The target is subunit E of NADH-quinone oxidoreductase, the respiratory enzyme known as complex I, from Pseudomonadales. The site is a patch of helices and adjoining loops, and the binder is a 64-residue miniprotein. None of these designs has been made or tested: structures and binding effects alike are computed.

Target sequence: MWTVDLSSTMSEMIATTKKQSRQLSAEEIREIEHEKTHYPYTQAVGLEALKIVQKHQGWVSDESLLAVAEYLDIPVADLEGVATFFNMIFRRPVGKNVICLCDSVACWMLGCDDLKAQITSRLGIEYGETTEDGEFTLLPVPCLGACDKAPVLMVGRETHRHVDPENLDQLLNELQRENTKSKKTM

Starting binder: SDDEKEWLFEQIEFYAKKEPPSAALVVLDAKRVGIDIEEIKEEVRKVFKNHPEYIIYIKKRFLN

Structure prediction before any mutation:
């Protein structure tokens, strides 16, 4: 059994890592098989499979990575290399709202550093960090293919283009308001 | 085969525009089917000419 034994800093060495595959859910399998019918019998589907897992699980654990690698017959090291490319696949638990901020040169020149500073100031987090209440994670991403619409950021799967301080503030207000509504309806 | 190489390079170009990390998986497929590594590197340079950071990562991680 994989356990998180945490006497703090990290007892992760004590949990002798035995990576175990898990079973993919029926929904995950259906969605992966759908992608396979639209793509050749190639490893290109591997990233889409990881995105499907991430959609269902919130992030991609070692067990999930192994499950996808085994299901698609992809060497796990190759799949891991792609999973860590560009921070597109979350390999650790993340907050409810994952803010991915494009940090390419084009985005930086068009005000991305100011947006990062605004997010840091308002949420109290830096890149790679999650707020204490678990609501937000901030991640850097390279070019998202929309540099001509910079500054670009993503929240979850939604891409936001031509972001400025005012519409970022409005977006964060809406996300925090939605989180409050969800807590009240528990 | 030459047909398989042409098809895989077309896929690299397609994914390079759509979703660059997926292009890296096609690069790995090209390597596995035995396409010459130097030809693959040239294709990667071509499709990512405006993104040298992707070229560096792909070559270092996957084509080294």
């Amino acid at each position: 059994m994989w356990t998180v034994d945490l006497s703090s800093t990290m007892s992760e060495m004590i949990a002798t890592t035995k990576k175990q595959s898990r079973q993919l859910s029926a929904e995950e399998i259906r969605e992966i098989e759908h992608e396979k019918t639209h793509y050749p019998y190639t490893q290109a589907v591997g990233l889409e499979a990881l995105k499907i897992v991430q959609k269902h699980q919130g992030w991609v654990s070692d067990e999930s990575l192994l499950a996808v690698a085994e299901y698609l017959d992809i060497p796990v090291a190759d799949l891991e290399g792609v999973a860590t490319f560009f921070n597109m696949i979350f390999r650790r638990p993340v907050g409810k709202n994952v803010i991915c901020l494009c940090d390419s040169v084009a985005c930086w020149m068009l005000g991305c550093d100011d947006l990062k500073a605004q997010i840091t100031s308002r949420l109290g987090i830096e890149y790679g960090e999650t707020t204490e209440d678990g609501e937000f994670t901030l991640l850097p991403v390279p070019c998202l293919g929309a540099c001509d619409k910079a500054p670009v950021l993503m929240v979850g799967r939604e891409t936001h283009r031509h972001v400025d301080p005012e519409n970022l503030d409005q977006l964060l207000n809406e996300l925090q308001r939605e989180n409050t509504k969800s807590k009240k309806t528990m | 085969s030459d047909d398989e190489k042409e098809w895989l390079f077309e896929q690299i170009e397609f994914y390079a525009k759509k979703e660059p990390p997926s292009a890296a998986l096609v690069v790995l497929d090209a390597k596995r089917v035995g396409i010459d590594i130097e030809e693959i590197k040239e294709e990667v340079r071509k499709v990512f000419k405006n993104h040298p950071e992707y070229i560096i990562y792909i070559k270092k991680r996957f084509l080294n």

On the target, the site includes His38 through Tyr41, Gln43, Ala44, Gly46, Leu47 and much of the stretch from Ile74 to Phe86. Each mutant is compared with the working design, the best binder so far.

## Mutant 1: position 21

With proline 21 changed to valine, does the binder retain, exceed or fall short of its starting binding?

Prediction: It exceeds it. The starting binder has no reliably modelled position on the target, whereas Val21, in the binder's second helix, settles against the target's Leu47, Phe85 and Met88. Valine probably suits these greasy neighbors, and it restores a backbone NH that proline lacks. This becomes the working design.

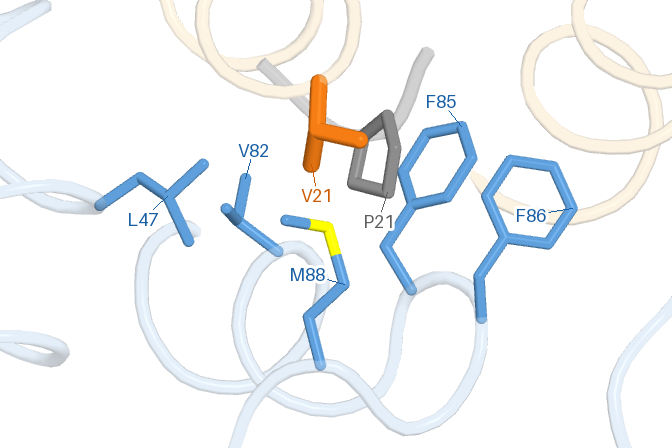
Proline 21 to valine near the target's Leu47, Phe85 and Met88, with the old side chain gray, the new one orange and target residues blue. In every panel, a dashed line is a polar contact in that particular model; the description keeps to bonds found in a majority of the models.

## Mutant 2: position 33

How does changing valine 33 to lysine affect binding?

Prediction: It probably matches the working design. Val33, in the second helix, makes no consistent target contact, and lysine only grazes the target's Tyr41. A like-charge approach between binder Asp29 and target Asp78 disappears without evident benefit. Valine stays.

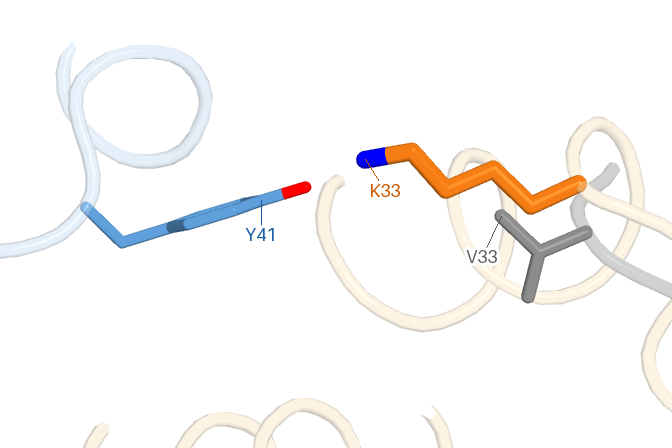
Valine 33 to lysine beside the target's Tyr41.

## Mutant 3: positions 15, 21 and 26

Do tyrosine 15 to glycine, valine 21 to isoleucine and valine 26 to tyrosine together make a better binder?

Prediction: No, a far worse one, with no dependable placement. Before the changes, Tyr15 in the first helix touches the target's Tyr39, Tyr41 and Ala44, Val21 holds its hydrophobic patch, and Val26 rests on target Tyr41. Glycine may loosen the helix, or the larger side chains may crowd the interface, but the causes cannot be separated. All three are dropped.

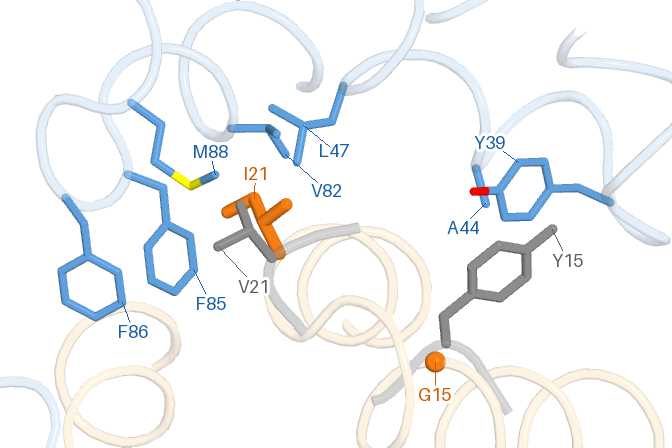
Valine 21 to isoleucine and tyrosine 15 to glycine, laid onto the earlier pose near the target's Tyr39, Ala44, Leu47 and Phe85.

## Mutant 4: position 28

Is leucine 28 to alanine worth synthesizing if we want tighter binding?

Prediction: No, it probably binds worse. Leu28, in the second helix, lies against the target's Asp78, and with alanine the binder's placement becomes uncertain. This particular design may rely on that packing to hold its position. The working design keeps leucine.

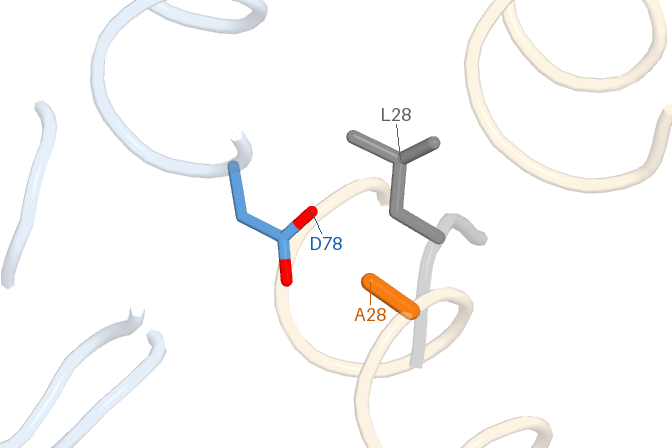
Leucine 28 to alanine next to the target's Asp78.

## Mutant 5: position 15

Consider tyrosine 15 to threonine. Does it raise, lower or preserve binding?

Prediction: It raises it. Threonine still touches the target's Tyr39 and Ala44, but gives up tyrosine's packing on Tyr41 and its hydrogen bond to that residue's backbone. Binder Leu25 also loses touch with Ala44. The contacts do not explain the gain, though a compact side chain may simply fit more easily. Thr15 is carried forward.

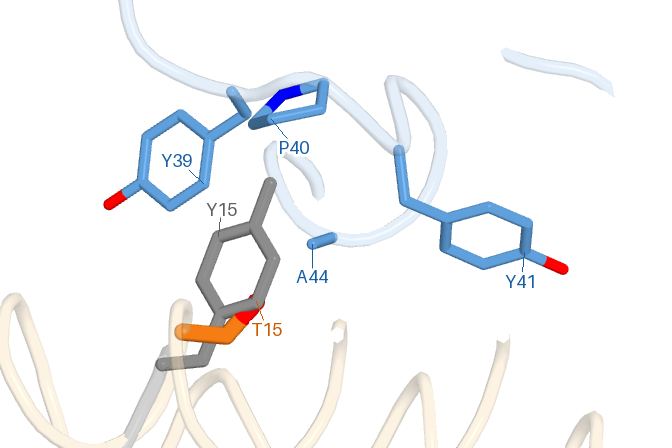
Tyrosine 15 to threonine among the target's Tyr39, Pro40, Tyr41 and Ala44.

## Mutant 6: position 32

Does arginine 32 to glutamate retain, exceed or fall short of the working design's binding?

Prediction: It falls far short. Arg32, in the second helix, leans on the target's Pro75 and forms a salt bridge with Asp78. Glutamate loses both and brings a negative charge close to that aspartate, so repulsion is a likely cause. Arginine stays.

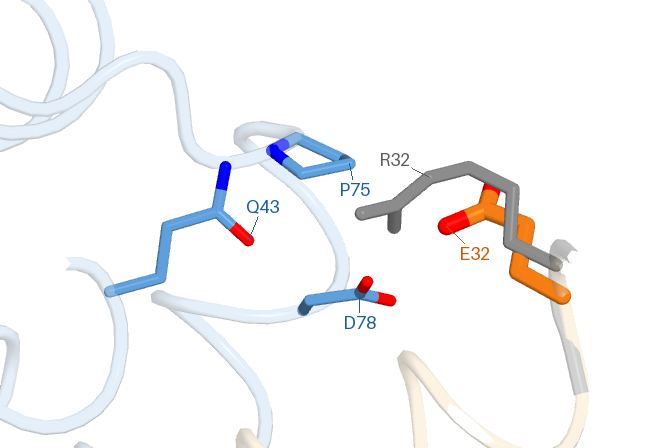
Arginine 32 to glutamate near the target's Gln43, Pro75 and Asp78.

## Mutant 7: position 7

What does tryptophan 7 to leucine do to binding?

Prediction: It probably performs like the working design. Trp7, in the first helix, only brushes the target's Tyr41, and leucine makes no lasting contact. There seems to be little here to lose. The change is not kept.

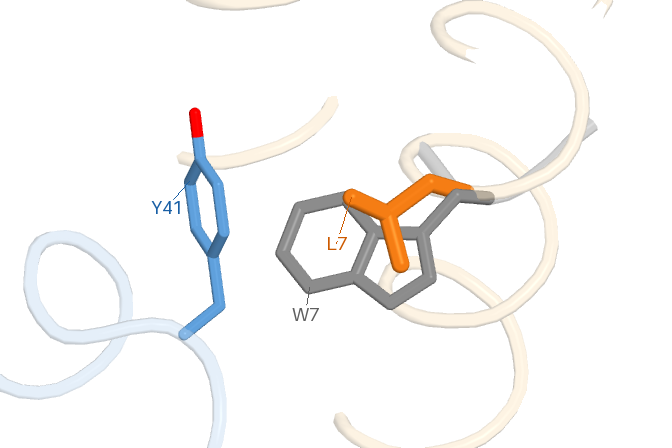
Tryptophan 7 to leucine near the target's Tyr41.

## Mutant 8: position 25

Does leucine 25 to arginine improve the binder?

Prediction: No, it makes it far worse. From the second helix, Leu25 nestles among the target's Gly46, Asp78, Leu79 and Val82. With arginine, no convincing complex emerges. Despite the nearby aspartate, this largely nonpolar pocket probably cannot accommodate a long, charged side chain. Leucine stays.

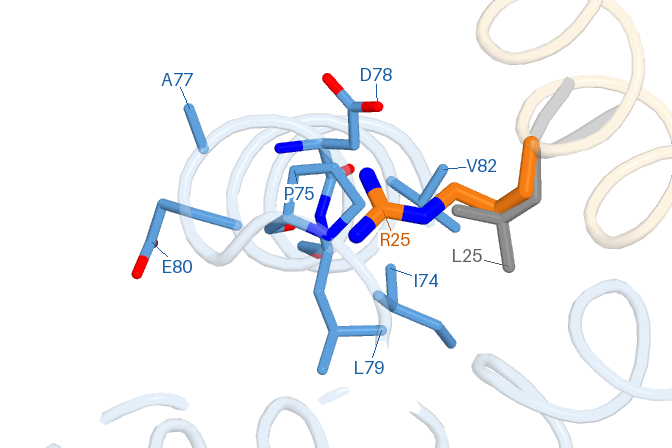
Leucine 25 to arginine, laid onto the earlier pose near the target's Asp78, Leu79 and Val82.

## Mutant 9: position 24

For tighter binding, is alanine 24 to methionine worth making?

Prediction: Yes, likely worth it. Ala24, in the second helix, scarcely reaches the target's Val82, while methionine extends to Phe86. A flexible, nonpolar chain plausibly fills space against that ring.

Elsewhere, binder Asp29 moves away from target Asp78 and meets Gln43, binder Tyr57 meets target Gly81, and binder Arg61 forms a salt bridge with Asp78. Binder Glu19 loses both a salt bridge with target Lys51 and a like-charge approach to Glu48. These shifts may also contribute. Met24 joins the working design.

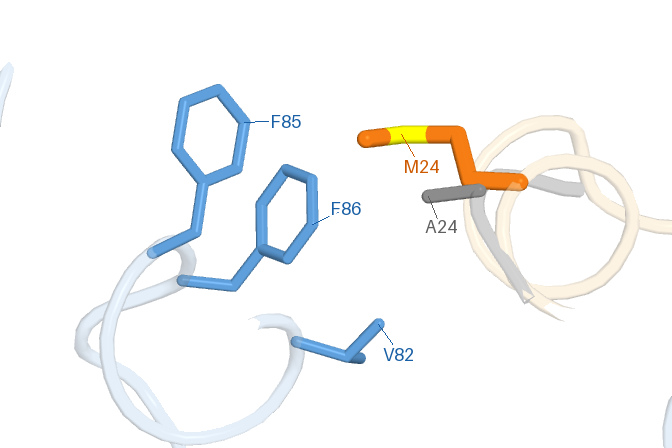
Alanine 24 to methionine beside the target's Val82, Phe85 and Phe86.

## Mutant 10: position 18

Take lysine 18 to aspartate. Does binding rise, fall or hold?

Prediction: It falls. Lys18, in the first helix, lies against the target's Tyr39, and aspartate trades this packing for a hydrogen bond. Binder Val21 gains contact with target Phe85, but the Asp29 contact with Gln43 and the Arg61 salt bridge vanish. Lysine's long chain may suit the ring better than a short acid does. Lysine stays.

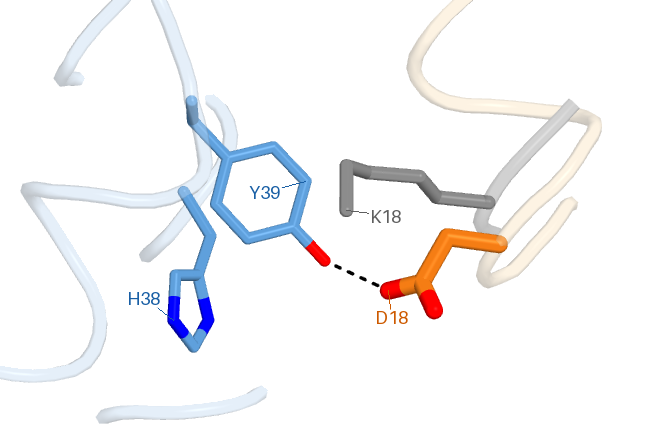
Lysine 18 to aspartate beside the target's His38 and Tyr39.

## Mutant 11: position 7

Does tryptophan 7 to tyrosine exceed, retain or fall short of the working design's binding?

Prediction: It retains it. Trp7 now rests on the target's Tyr41, and tyrosine does likewise, so either ring appears adequate. Among other shifts, target Asp78 exchanges its salt bridge with binder Arg61 for one with Arg32. Tryptophan stays.

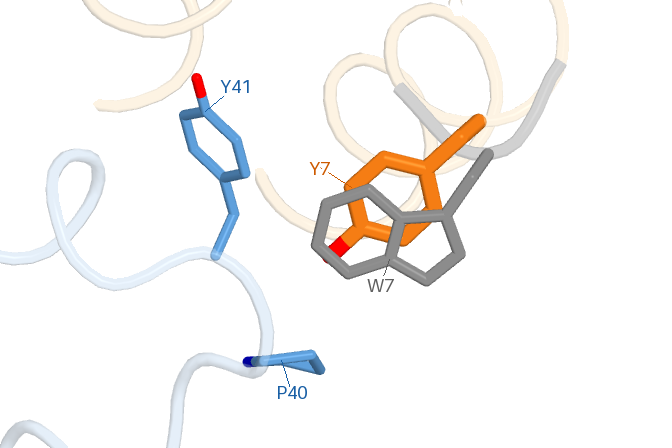
Tryptophan 7 to tyrosine near the target's Pro40 and Tyr41.

## Mutant 12: position 8

How does leucine 8 to threonine compare with the working design?

Prediction: It probably binds about as well. Either side chain reaches the target's Tyr41 from the first helix. Binder Arg32 gains a salt bridge and a backbone hydrogen bond with target Asp73, while binder Thr15 and Leu25 lose contact with Ala44 and Asp78, respectively. These shifts may cancel. The working design is unchanged.

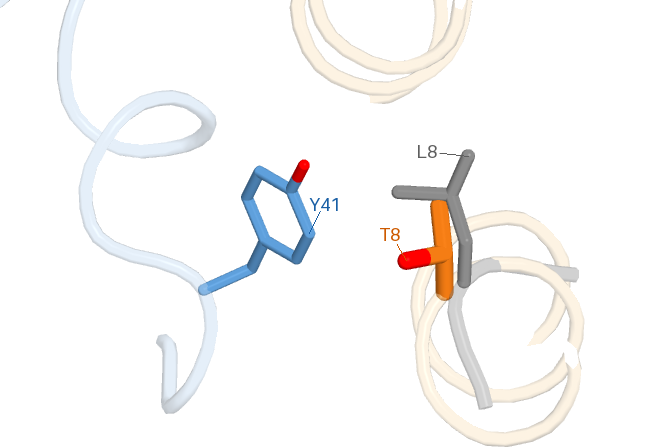
Leucine 8 to threonine beside the target's Tyr41.

## Mutant 13: positions 53, 54 and 61

Is the binder better with glutamate 53 to phenylalanine, tyrosine 54 to leucine and arginine 61 to tyrosine?

Prediction: No, it is far worse, and its placement is unresolved. All three sit in the fourth helix. In the working design, Glu53 skims the target's Phe85, Tyr54 lies against Phe85 and Phe86, and Arg61 pairs with Asp78. Lost aromatic packing or added bulk could be responsible, but no single change can be blamed. None is kept.

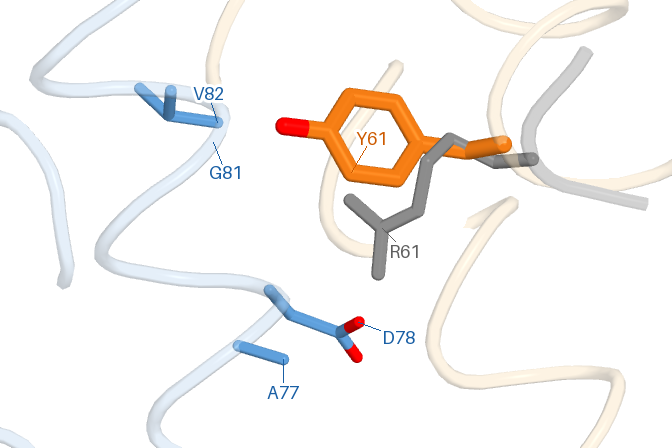
Arginine 61 to tyrosine, laid onto the earlier pose near the target's Asp78, Gly81 and Val82.

## Mutant 14: position 26

Would valine 26 to lysine be worth synthesizing for tighter binding?

Prediction: No, it probably binds far worse. Val26, in the second helix, fits against the target's Tyr41 and Ala44, and the lysine mutant finds no reliable position. The space probably suits a small nonpolar side chain, which would also fit the poor result of the mutant containing Tyr26. Valine stays.

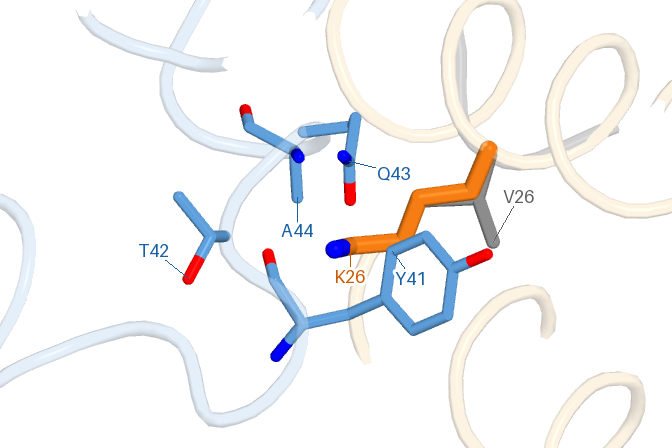
Valine 26 to lysine, laid onto the earlier pose near the target's Tyr41, Gln43 and Ala44.

## Mutant 15: position 57

Consider tyrosine 57 to tryptophan. Is binding raised, lowered or preserved?

Prediction: It is preserved. Tyr57, in the fourth helix, covers the target's Gly81 and Phe85. Tryptophan also reaches Val82, but binder Arg61 loses its salt bridge. Glycine's lack of a side chain probably leaves room for either ring. Tyrosine stays.

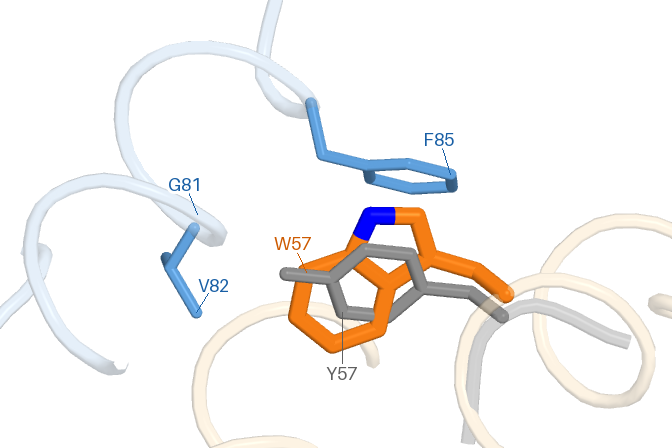
Tyrosine 57 to tryptophan against the target's Gly81, Val82 and Phe85.

## Mutant 16: positions 19, 29 and 54

With glutamate 19 to serine, aspartate 29 to valine and tyrosine 54 to leucine, does binding match, exceed or fall short of the working design's?

Prediction: It falls short. Glu19, in a binder loop, presses on the target's Leu47, whereas serine only grazes Leu47 and Tyr39. Val29 keeps aspartate's contacts with target Tyr41 and Gln43 but cannot make its hydrogen bond to Tyr41. Leu54 keeps target Phe85 and loses Phe86.

Binder Gln11 and Val26 also leave Tyr41, and gains elsewhere apparently do not compensate. Any of the three changes could matter, and all are dropped.

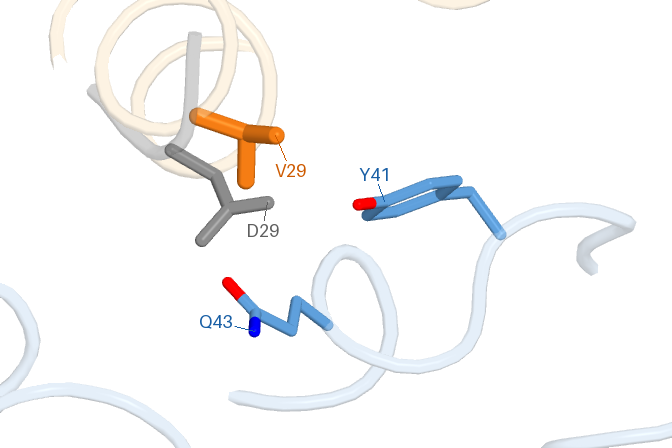
Aspartate 29 to valine beside the target's Tyr41 and Gln43.

## Mutant 17: positions 8, 28 and 61

How do leucine 8 to threonine, leucine 28 to alanine and arginine 61 to isoleucine together affect binding?

Prediction: The mutant probably outperforms the working design. Thr8 has only slight contact with the target's Tyr41, Ala28 still touches Asp78, and Ile61 gives up the Asp78 salt bridge and just brushes Gly81. Meanwhile, binder Val21, Met24 and Leu25 gain contacts with target Phe85, Val82 and Gln43, respectively.

Smaller side chains may let the second helix seat more closely, but no one change earns the credit. Alone, in earlier designs, Thr8 is neutral and Ala28 unfavorable, so context appears to matter. All three are carried forward.

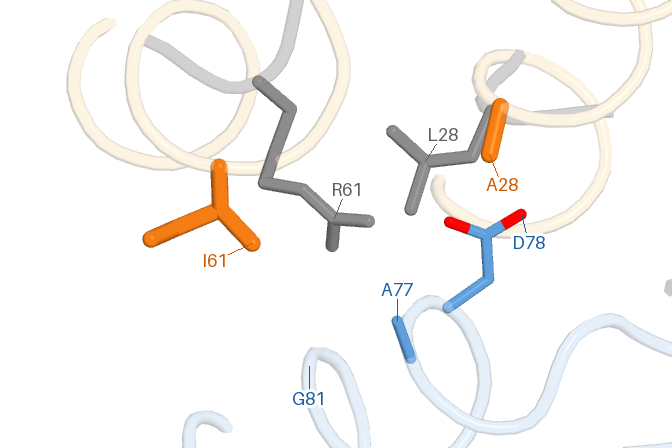
Arginine 61 to isoleucine and leucine 28 to alanine near the target's Ala77, Asp78 and Gly81.

## What the target wants

Mutant 17 is the best design overall, with a confidently modelled interface and far better predicted binding than the start. It carries Thr8, Thr15, Val21, Met24, Ala28 and Ile61.

Final binder: SDDEKEWTFEQIEFTAKKEPVSAMLVVADAKRVGIDIEEIKEEVRKVFKNHPEYIIYIKKIFLN

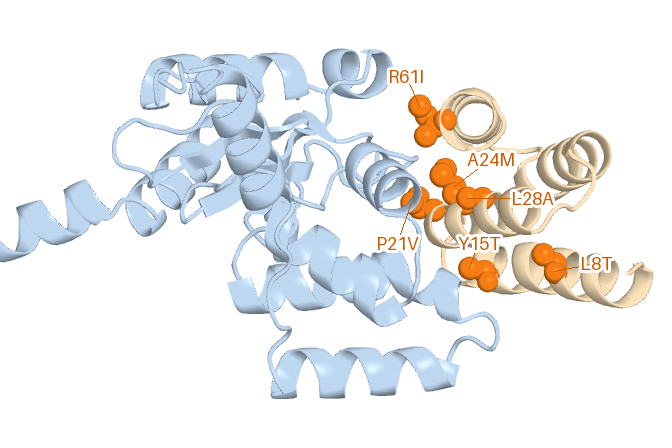
The final complex, with the target pale blue, the binder pale orange and side chains that differ from the start as orange spheres.

The predictions favor a nonpolar face on the binder's second helix. Val21 and Met24 cover the target patch formed by Leu47, Val82, Phe85 and Phe86. Leu25 fills the pocket by Gly46, Ile74, Leu79 and Val82, and compact Val26 meets Tyr41 and Ala44.

Around this core, they favor threonine over tyrosine at binder position 15, lysine over aspartate at 18, and arginine over glutamate at 32. Binder Asp29 hydrogen-bonds to target Tyr41, and the rings of binder Tyr54, Tyr57 and Phe62 cover the surface around target Gly81 and Phe85, though the individual value of these contacts is untested. Binder positions 7, 8 and 33 tolerate the substitutions tried, and the Arg61 salt bridge appears dispensable.

Above all, the predictions argue against long, charged side chains at binder positions 25 and 26, and against a negative charge at 32, facing the target's Asp78.